Nanobody mutations against a Chloroflexota HEPN domain-containing protein

The starting design was a 120-residue nanobody, set with its three CDR loops against helices and adjoining loops of a HEPN domain-containing protein from Chloroflexota. All structures and binding effects described here were computed, and none was measured.

Target sequence: MSFDWSDYLKLAEALTRDPVSPGPEEASLRTAISRAYYAAYRSASNLAASRGEIVPSGLASDHGLVIAHFRNATDPARRKIGAGLSRLRGNRNKADYDDVFTGRPADTARSSVALARNILNALGSL

Starting nanobody sequence: QVQLQESGGGLVQPGGSLRLSCTASESLSSILYMGWYRQISGKERELVARINTRVGKTDYSDSVKGRFTITRDNTKNTVYLQMNSLKRGDTAVYYCNALVVGEDSEENIWGQGTQVTVSS

Predicted starting complex, target first:
């Protein structure tokens, strides 16, 4: 039984909408930002691998591989997905590693969730 | 840093053939794509052909499809561009390119360029 990575997006949407329920507000929003990225990244990686377009190693270097694959594709739809993944990864890096979150976490969570949803939809249309 | 050693090129008559080669100084495991771009005088650099070094998928510009073939020698860290049915419009400087992918980065590495001249 394999995990449905889109469930991370559902969780991220819920935490963005009601950020106080599982803990402090900023921690909820940072979690949403992080899981939105992973929902999109894992879905993109799995699709590309299933089509024989990449061979993931299972290591942290796969993030760069997947993003570069999409960003450097010949078709515009894949390039747009790649640009979105790169932006989501940047937001995730801030959410997971920065002691002080630059900007407004609620705004970043909303934009990360929206972008991740757009990426999942775009992946479904490939 | 990955370095690219190019060879091939030169002067050829229309309808002729040339083979370019490009060897990477390091294992291809960090490289996503290798291939060639060309710069026709007065124009921007454009993709000619590339090969995904991991899965072997190739991409060609429409202008060379059917005439050029890119291949990889997996034992020599080398890619080859076989250019058949050459036309005067193929005259350009051809640059080997490798897209090197790291954990947090990607970088295009370029060769020095190889002149191909199609003229009678």
């Amino acid at each position: 039984m394999s995990f449905d990575w889109s469930d991370y997006l559902k969780l991220a949407e819920a935490l963005t909408r009601d950020p106080v329920s599982p803990g402090p507000e900023e921690a909820s929003l940072r979690t949403a930002i992080s899981r939105a990225y992973y929902a999109a990244y894992r879905s993109a990686s799995n699709l590309a691998a299933s089509r024989g377009e990449i061979v993931p190693s299972g290591l942290a270097s796969d993030h760069g591989l997947v993003i570069a694959h999409f960003r450097n594709a010949t078709d515009p739809a894949r390039r747009k997905i790649g640009a979105g993944l790169s932006r989501l990864r940047g937001n995730r890096n801030k959410a997971d590693y920065d002691d002080v979150f630059t900007g407004r976490p609620a705004d970043t969570a909303r934009s990360s969730v929206a972008l991740a949803r757009n990426i999942l939809n775009a992946l479904g249309s490939l | 840093q990955v370095q690219l050693q190019e060879s091939g090129g030169g002067l050829v008559q229309p309808g002729g053939s040339l083979r370019l080669s490009c060897t990477a100084s390091e294992s291809l495991s960090s490289i996503l794509y290798m291939g060639w771009y060309r710069q026709i005088s007065g124009k921007e650099r454009e993709l000619v052909a590339r090969i995904n070094t991991r899965v072997g998928k190739t991409d060609y510009s429409d202008s060379v499809k059917g005439r050029f073939t890119i291949t990889r020698d997996n034992t020599k860290n080398t890619v080859y561009l076989q250019m058949n049915s050459l036309k005067r419009g193929d005259t350009a400087v051809y640059y080997c390119n490798a897209l090197v992918v790291g954990e947090d980065s990607e970088e295009n590495i370029w060769g020095q360029g190889t002149q191909v001249t199609v003229s009678s």

Residues are numbered sequentially along each chain, not by an antibody convention. In CDR1, the binder's Leu32 rested on target Ala68. CDR2 faced the target's loops: binder Val55 lay against Glu53 and Ile54, Asp59 lay against Thr74, and Arg50 hydrogen-bonded to the backbone of Asn72 at the end of a helix. CDR3 followed that helix, with Leu99 on target Asn72, Val101 on Gly64 and Ala68, and Glu106 touching Ala68, hydrogen-bonding to Asn72 and forming a salt bridge with Arg71. Binder Glu103 and Asp104 reached Arg89 on another helix, by a backbone hydrogen bond and a salt bridge respectively. Each mutant was made from, and compared with, the best design so far, called the reference.

Mutant 1. V101F changed the CDR3 valine that sat on target Gly64 and Ala68. In the model, the mutation appeared to leave the nanobody better at binding the target. Phe101 stayed on Gly64 and met Leu65 in place of Ala68. A glycine leaves a flat, open spot on a helix, and a phenyl ring probably covered this spot and the neighboring leucine more fully than valine could. This mutant became the reference.

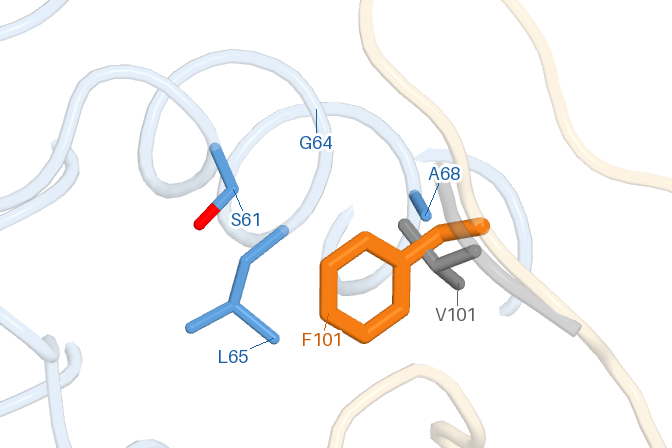
V101F beside target Ser61, Gly64, Leu65 and Ala68, with the old side chain gray, the new one orange and target residues blue. Each close-up shows one of several predicted models, with close polar atoms joined by dashes; the description keeps to bonds found in a majority of the models.

Mutant 2. R54I replaced a CDR2 arginine that only grazed target Val55 and Leu65. With this mutation, predicted affinity fell. Ile54 settled against target Val55 but made no contact with Leu65. Although two hydrophobic side chains might seem a good match, the short, branched isoleucine may have lacked the reach and hydrogen-bonding ability useful at this position. Arg54 was retained.

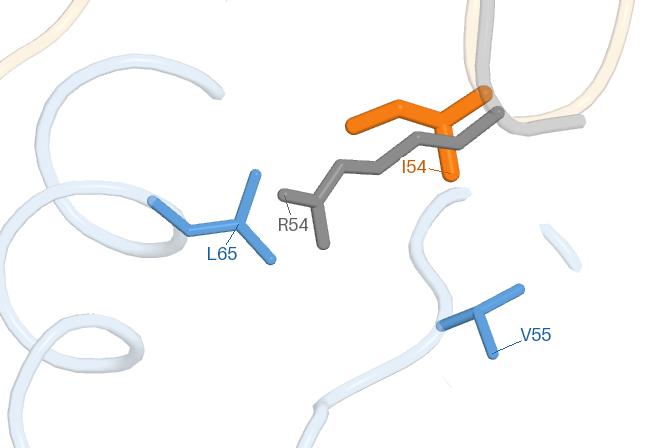
R54I with target Val55 and Leu65.

Mutant 3. G102S added a side chain to a CDR3 glycine that lightly brushed target Gly64. The sequence containing it was predicted to bind more tightly. Ser102 formed a backbone-to-backbone hydrogen bond with Gly64, as did the adjacent binder Glu103, which also came to rest on target Ala60. Since the new bonds used the main chain, the likely benefit was that replacing a flexible glycine steadied the loop in a shape suited to the helix. G102S joined V101F in the reference.

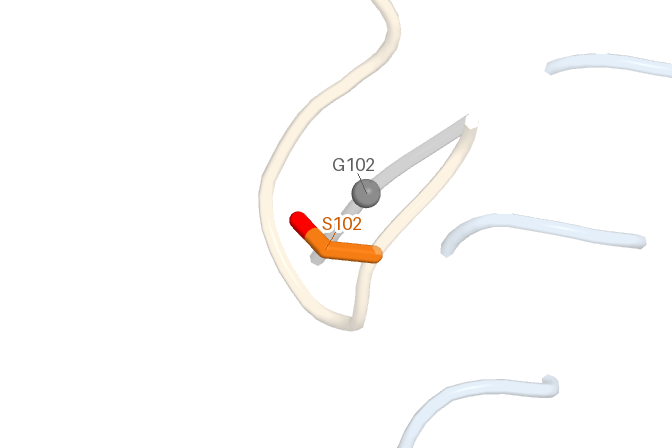
G102S in the binder, with no target residue near enough to be drawn.

Mutant 4. L32I and D59E were made together. In CDR1, Leu32 lay on target Ala68 and His69, and in CDR2, Asp59 lay on Thr74. The pair appeared to leave the modelled nanobody far worse at binding. Ile32 traded His69 for Leu65, Glu59 hydrogen-bonded to Thr74, and new hydrogen bonds ran from binder Tyr33 to target His69 and from binder Asn52 to the backbone of target Glu53. These contacts did not explain so large a loss, and neither mutation could be singled out. Both were dropped.

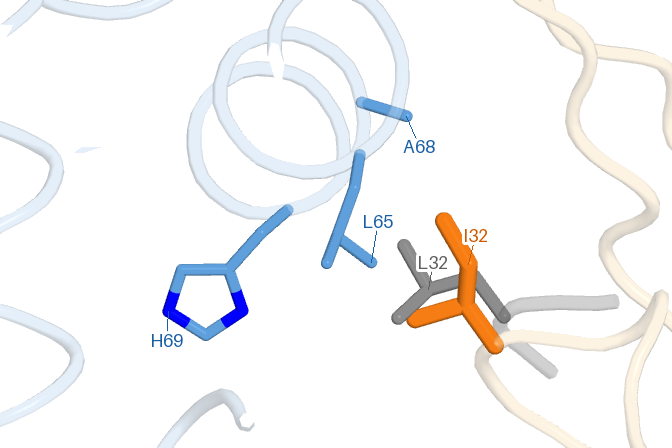
L32I with target Leu65, Ala68 and His69.

Mutant 5. V55I and E103H altered CDR2 and CDR3. Binder Val55 touched target Ile54, while Glu103 rested on Ala60 and made backbone hydrogen bonds with Gly64 and Arg89. With both mutations, computed affinity declined. Ile55 shifted to target Glu53. His103 kept the Arg89 bond, and binder Asp104 gained a similar one, but the Ala60 and Gly64 contacts disappeared. Loosening CDR3 from the helix and removing a negative charge near an arginine could each have cost something, though V55I may have shared responsibility. The reference was unchanged.

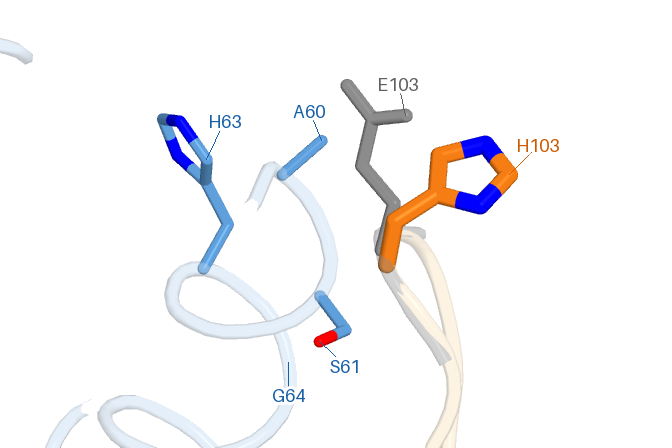
E103H with target Ala60, Ser61, His63 and Gly64.

Mutant 6. S30H and R54Q changed a CDR1 serine with no lasting target contact and the CDR2 arginine, which in this reference hydrogen-bonded to the backbone of target Val55. This sequence bound more tightly in the prediction. His30 just reached target Ser61. Gln54 preserved the Val55 bond and also lay against Leu65, while binder Asn52 gained a hydrogen bond to the backbone of target Glu53. Glutamine plausibly offered a polar tip for the loop and a nonpolar stem for the leucine, a combination isoleucine lacked, but its effect was not separated from that of His30. Both mutations entered the reference.

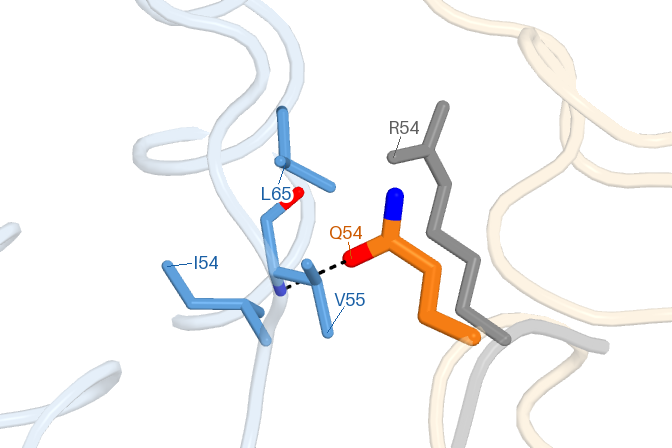
R54Q with target Ile54, Val55 and Leu65.

Mutant 7. S102T added a methyl group to the CDR3 serine whose backbone bonded to that of target Gly64. In the model, it left the nanobody about as good at binding as before. Thr102 only skimmed Ser61 and Gly64, and the hydrogen bond was no longer seen. That bond was therefore probably not the whole benefit of replacing glycine, and either small side chain may have restrained the loop adequately. Ser102 stayed.

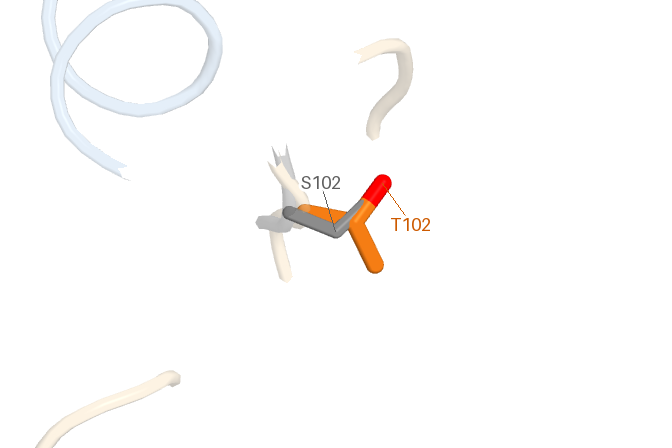
S102T in the binder, with no target residue within drawing range.

Mutant 8. V55R placed a long, charged side chain where the binder's valine had nestled against target Glu53 and Ile54. Predicted affinity dropped. Arg55 lay against target Gly52 and Val55 instead and formed no salt bridge with Glu53. Binder Gln54 picked up target Ile54, but Asn52 lost its bond to the Glu53 backbone. The larger residue seemed to have disturbed the fit between CDR2 and the target loop, and the valine was kept.

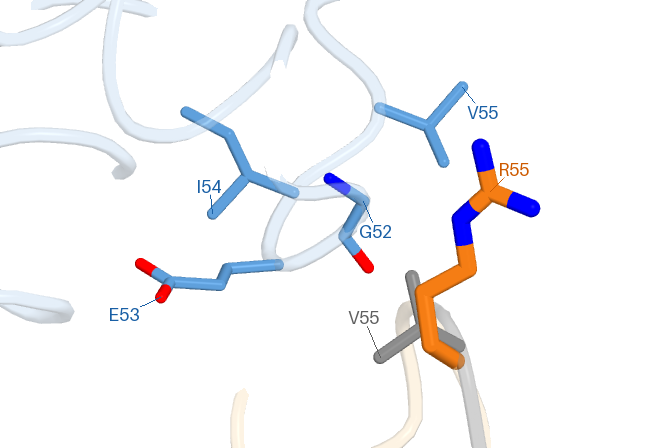
V55R with target Gly52, Glu53, Ile54 and Val55.

Mutant 9. F101W enlarged the CDR3 ring, which by then covered target Ser61, Gly64 and Leu65. The resulting sequence was predicted to bind more loosely. Trp101 kept Ser61 and Leu65 but left Gly64, and binder Ser102 lost its backbone bond to that glycine, although Glu103 gained contact with target Ser61. The indole was probably too large to lie as close to the helix as the phenyl ring had. Phe101 remained.

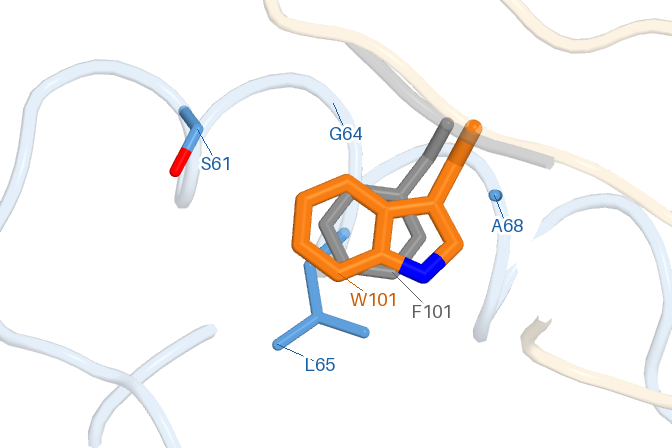
F101W with target Ser61, Gly64, Leu65 and Ala68.

Mutant 10. H30T and D104E changed two binder residues in light contact with the target, His30 near Ser61 and Asp104 near Arg89 and Asn93. Together they appeared to make the modelled binding neither better nor worse. Thr30 had no persistent contact, whereas Glu104 made a backbone hydrogen bond to Arg89 and a hydrogen bond to Asn93. Both positions may have been peripheral, or a gain at one may have offset a loss at the other. Neither mutation was carried forward.

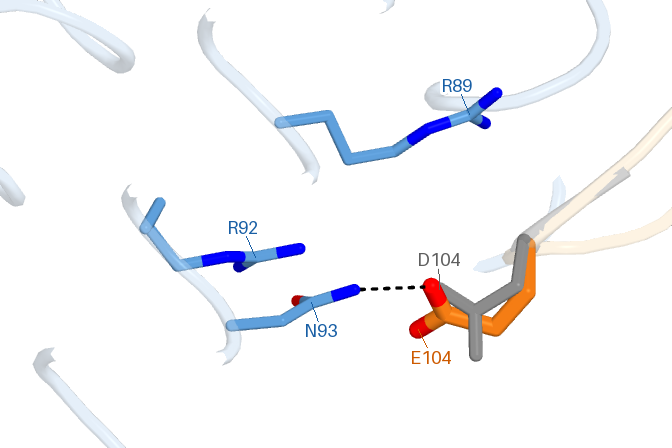
D104E with target Arg89, Arg92 and Asn93.

Mutant 11. L99F and F101Y modified CDR3, where Leu99 touched target Asn72 and Phe101 covered Ser61, Gly64 and Leu65. With the pair, computed affinity went down. Phe99 added Ala68 to its Asn72 contact, Tyr101 kept the partners of phenylalanine, and binder His30 settled onto target Ser61. The contacts gave no clear reason for the decline. Crowding at position 99 or an unsatisfied hydroxyl at 101 was possible, but neither was tested alone. The reference stood.

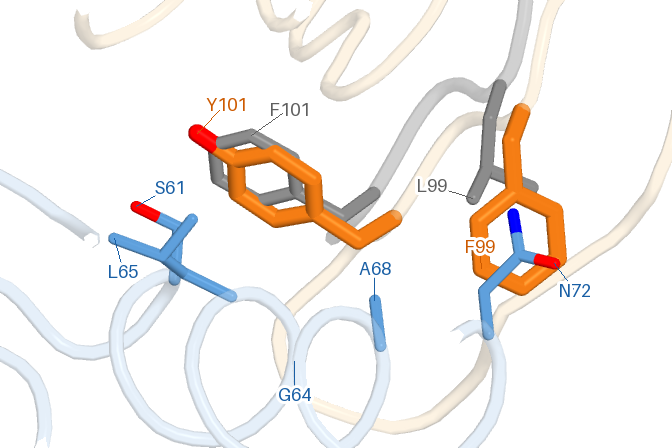
F101Y and L99F with target Ser61, Gly64, Leu65, Ala68 and Asn72.

Mutant 12. F101L substituted an aliphatic side chain for the ring on target Ser61, Gly64 and Leu65. This sequence was predicted to bind far more loosely. Leu101 held only Leu65, and losses spread across the CDRs: binder Leu32 left target His69, Asn52 lost its bond to Glu53, and Ser102 lost its bond to Gly64. Hydrophobicity alone was apparently insufficient, and the flat ring may have helped seat the whole nanobody. The mutation was discarded.

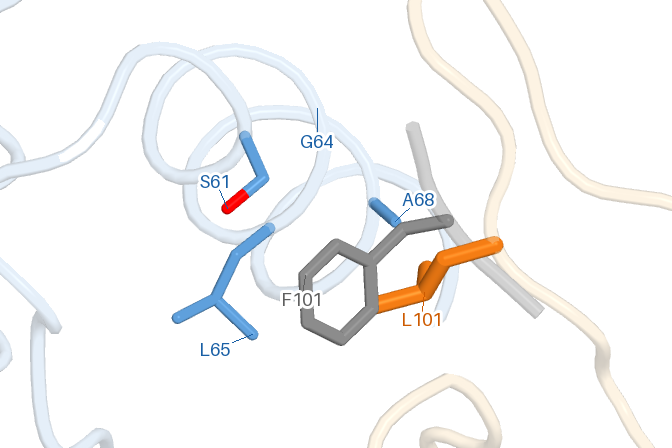
F101L with target Ser61, Gly64, Leu65 and Ala68.

Mutant 13. R50K exchanged the CDR2 arginine that hydrogen-bonded to the backbone of target Asn72 for another basic residue. In the model, this left the nanobody poorer at binding. Lys50 made only glancing contact with Asn72. With the charge preserved, the loss pointed to the reach and geometry of arginine's guanidinium group, which suits an exposed carbonyl at a helix end. Arg50 was kept.

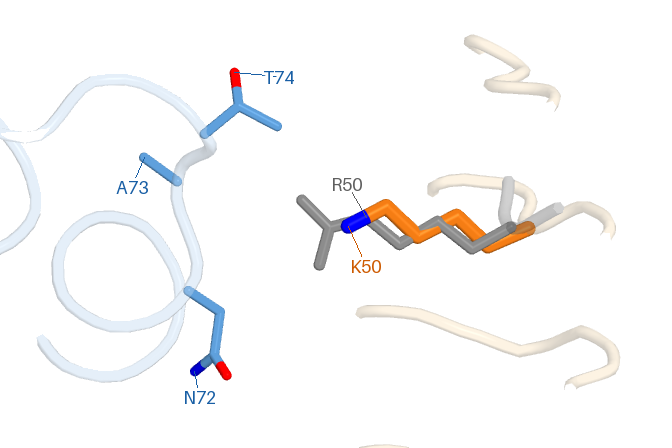
R50K with target Asn72, Ala73 and Thr74.

Mutant 14. F101P and D104N replaced the CDR3 ring on target Ser61, Gly64 and Leu65 and the aspartate that grazed Arg89 and Asn93. Predicted affinity decreased. Pro101 touched Gly64 and Leu65 but not Ser61, and Asn104 hydrogen-bonded to Asn93. Binder Leu32 gained target Leu65, and Leu99 gained Ala68. Losing the aromatic ring was a plausible cause given the other variants at 101, but removing a negative charge near Arg89 could also have mattered. Neither mutation was adopted.

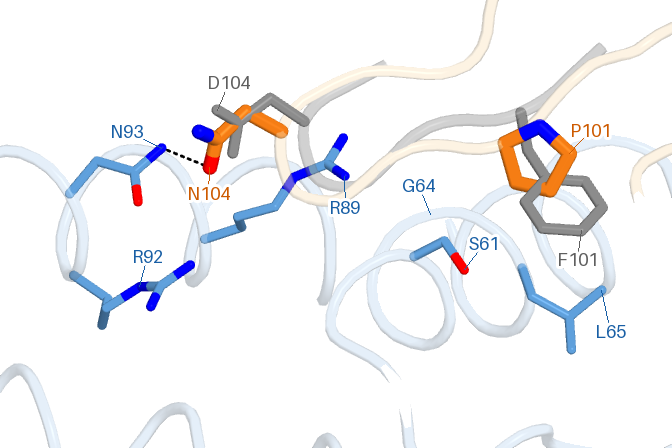
F101P and D104N with target Ser61, Gly64, Leu65, Arg89, Arg92 and Asn93.

Mutant 15. D59F and S102T changed the CDR2 aspartate, by then in faint contact with target Thr74, and the CDR3 serine bonded to the Gly64 backbone. The sequence containing both bound less tightly in the prediction. Phe59 lay against Thr74, and Thr102 kept the backbone bond. Because S102T alone had been roughly neutral, D59F was the likelier cause, perhaps because a large hydrophobic ring found little to bury against a loop threonine. The reference did not change.

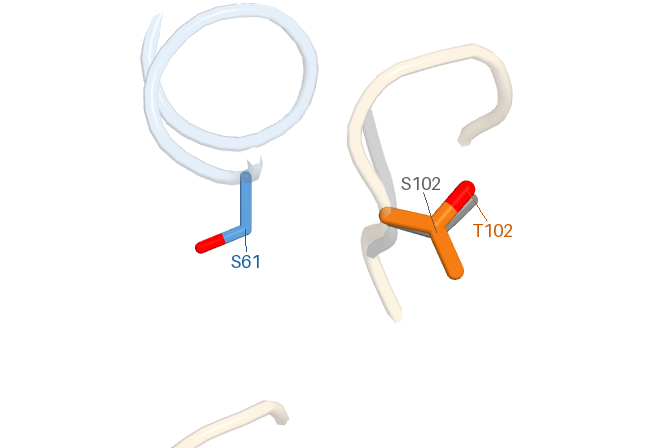
S102T with target Ser61.

Mutant 16. E103F replaced the CDR3 glutamate that rested on target Ala60 and made a backbone hydrogen bond to Arg89. The mutation appeared to weaken binding in the model. Phe103 retained both contacts, so they did not account for the result. The glutamate may have benefited from longer-range attraction to target Arg89 and Arg92, which would also fit the decline with His103 in mutant 5. Glu103 was retained.

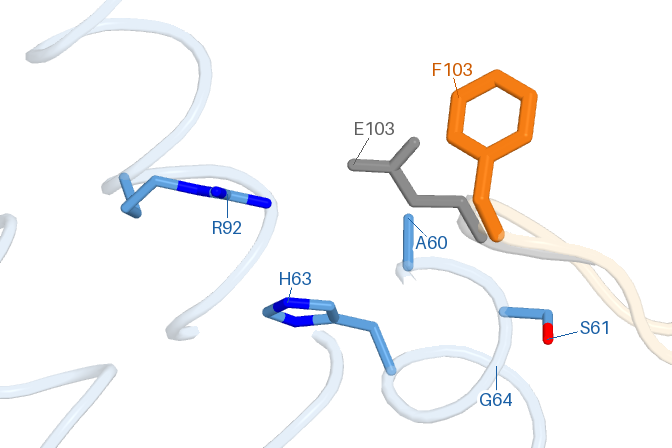
E103F with target Ala60, Ser61, His63, Gly64 and Arg92.

The best design overall was mutant 6, carrying S30H, R54Q, V101F and G102S. It was predicted to bind far better than the starting design, and its interface was modelled with confidence.

Final nanobody sequence: QVQLQESGGGLVQPGGSLRLSCTASESLSHILYMGWYRQISGKERELVARINTQVGKTDYSDSVKGRFTITRDNTKNTVYLQMNSLKRGDTAVYYCNALVFSEDSEENIWGQGTQVTVSS

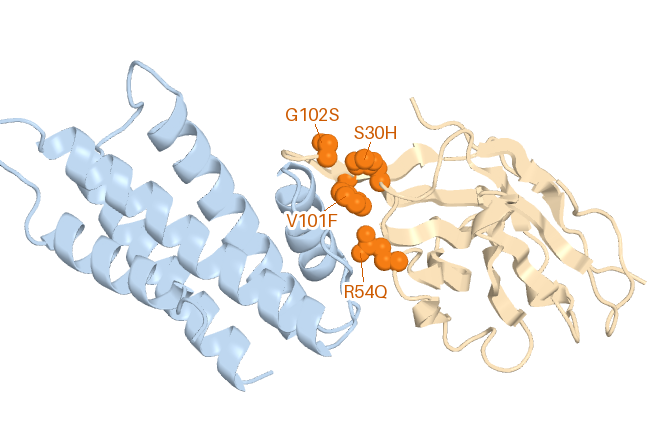
The whole final complex, with the target pale blue, the binder pale orange and side chains that differ from the start as orange spheres.

The predictions favored a binder built around the target helix running from Ala60 to Asn72. Its Ser61, Gly64 and Leu65 patch was best served by phenylalanine at binder position 101, where valine, tryptophan and especially leucine did worse. Next to it, the models preferred a small residue other than glycine at 102 and glutamate at 103. Farther along, they favored arginine over lysine at binder position 50 for the backbone of target Asn72. The best design also kept Leu32 on target Ala68 and His69, Leu99 on Asn72, and Glu106 paired with Arg71, though none of these was tested alone.

At the target loop from Glu53 to Val55, the predictions favored polar side chains able to bond to the backbone, as binder Asn52 and Gln54 did, beside a compact valine at binder position 55. They argued against isoleucine at 54, arginine at 55, phenylalanine at 103 and probably at 59, and the pairing of L32I with D59E. Extra contacts alone were a poor guide, since several mutants gained them while losing predicted affinity.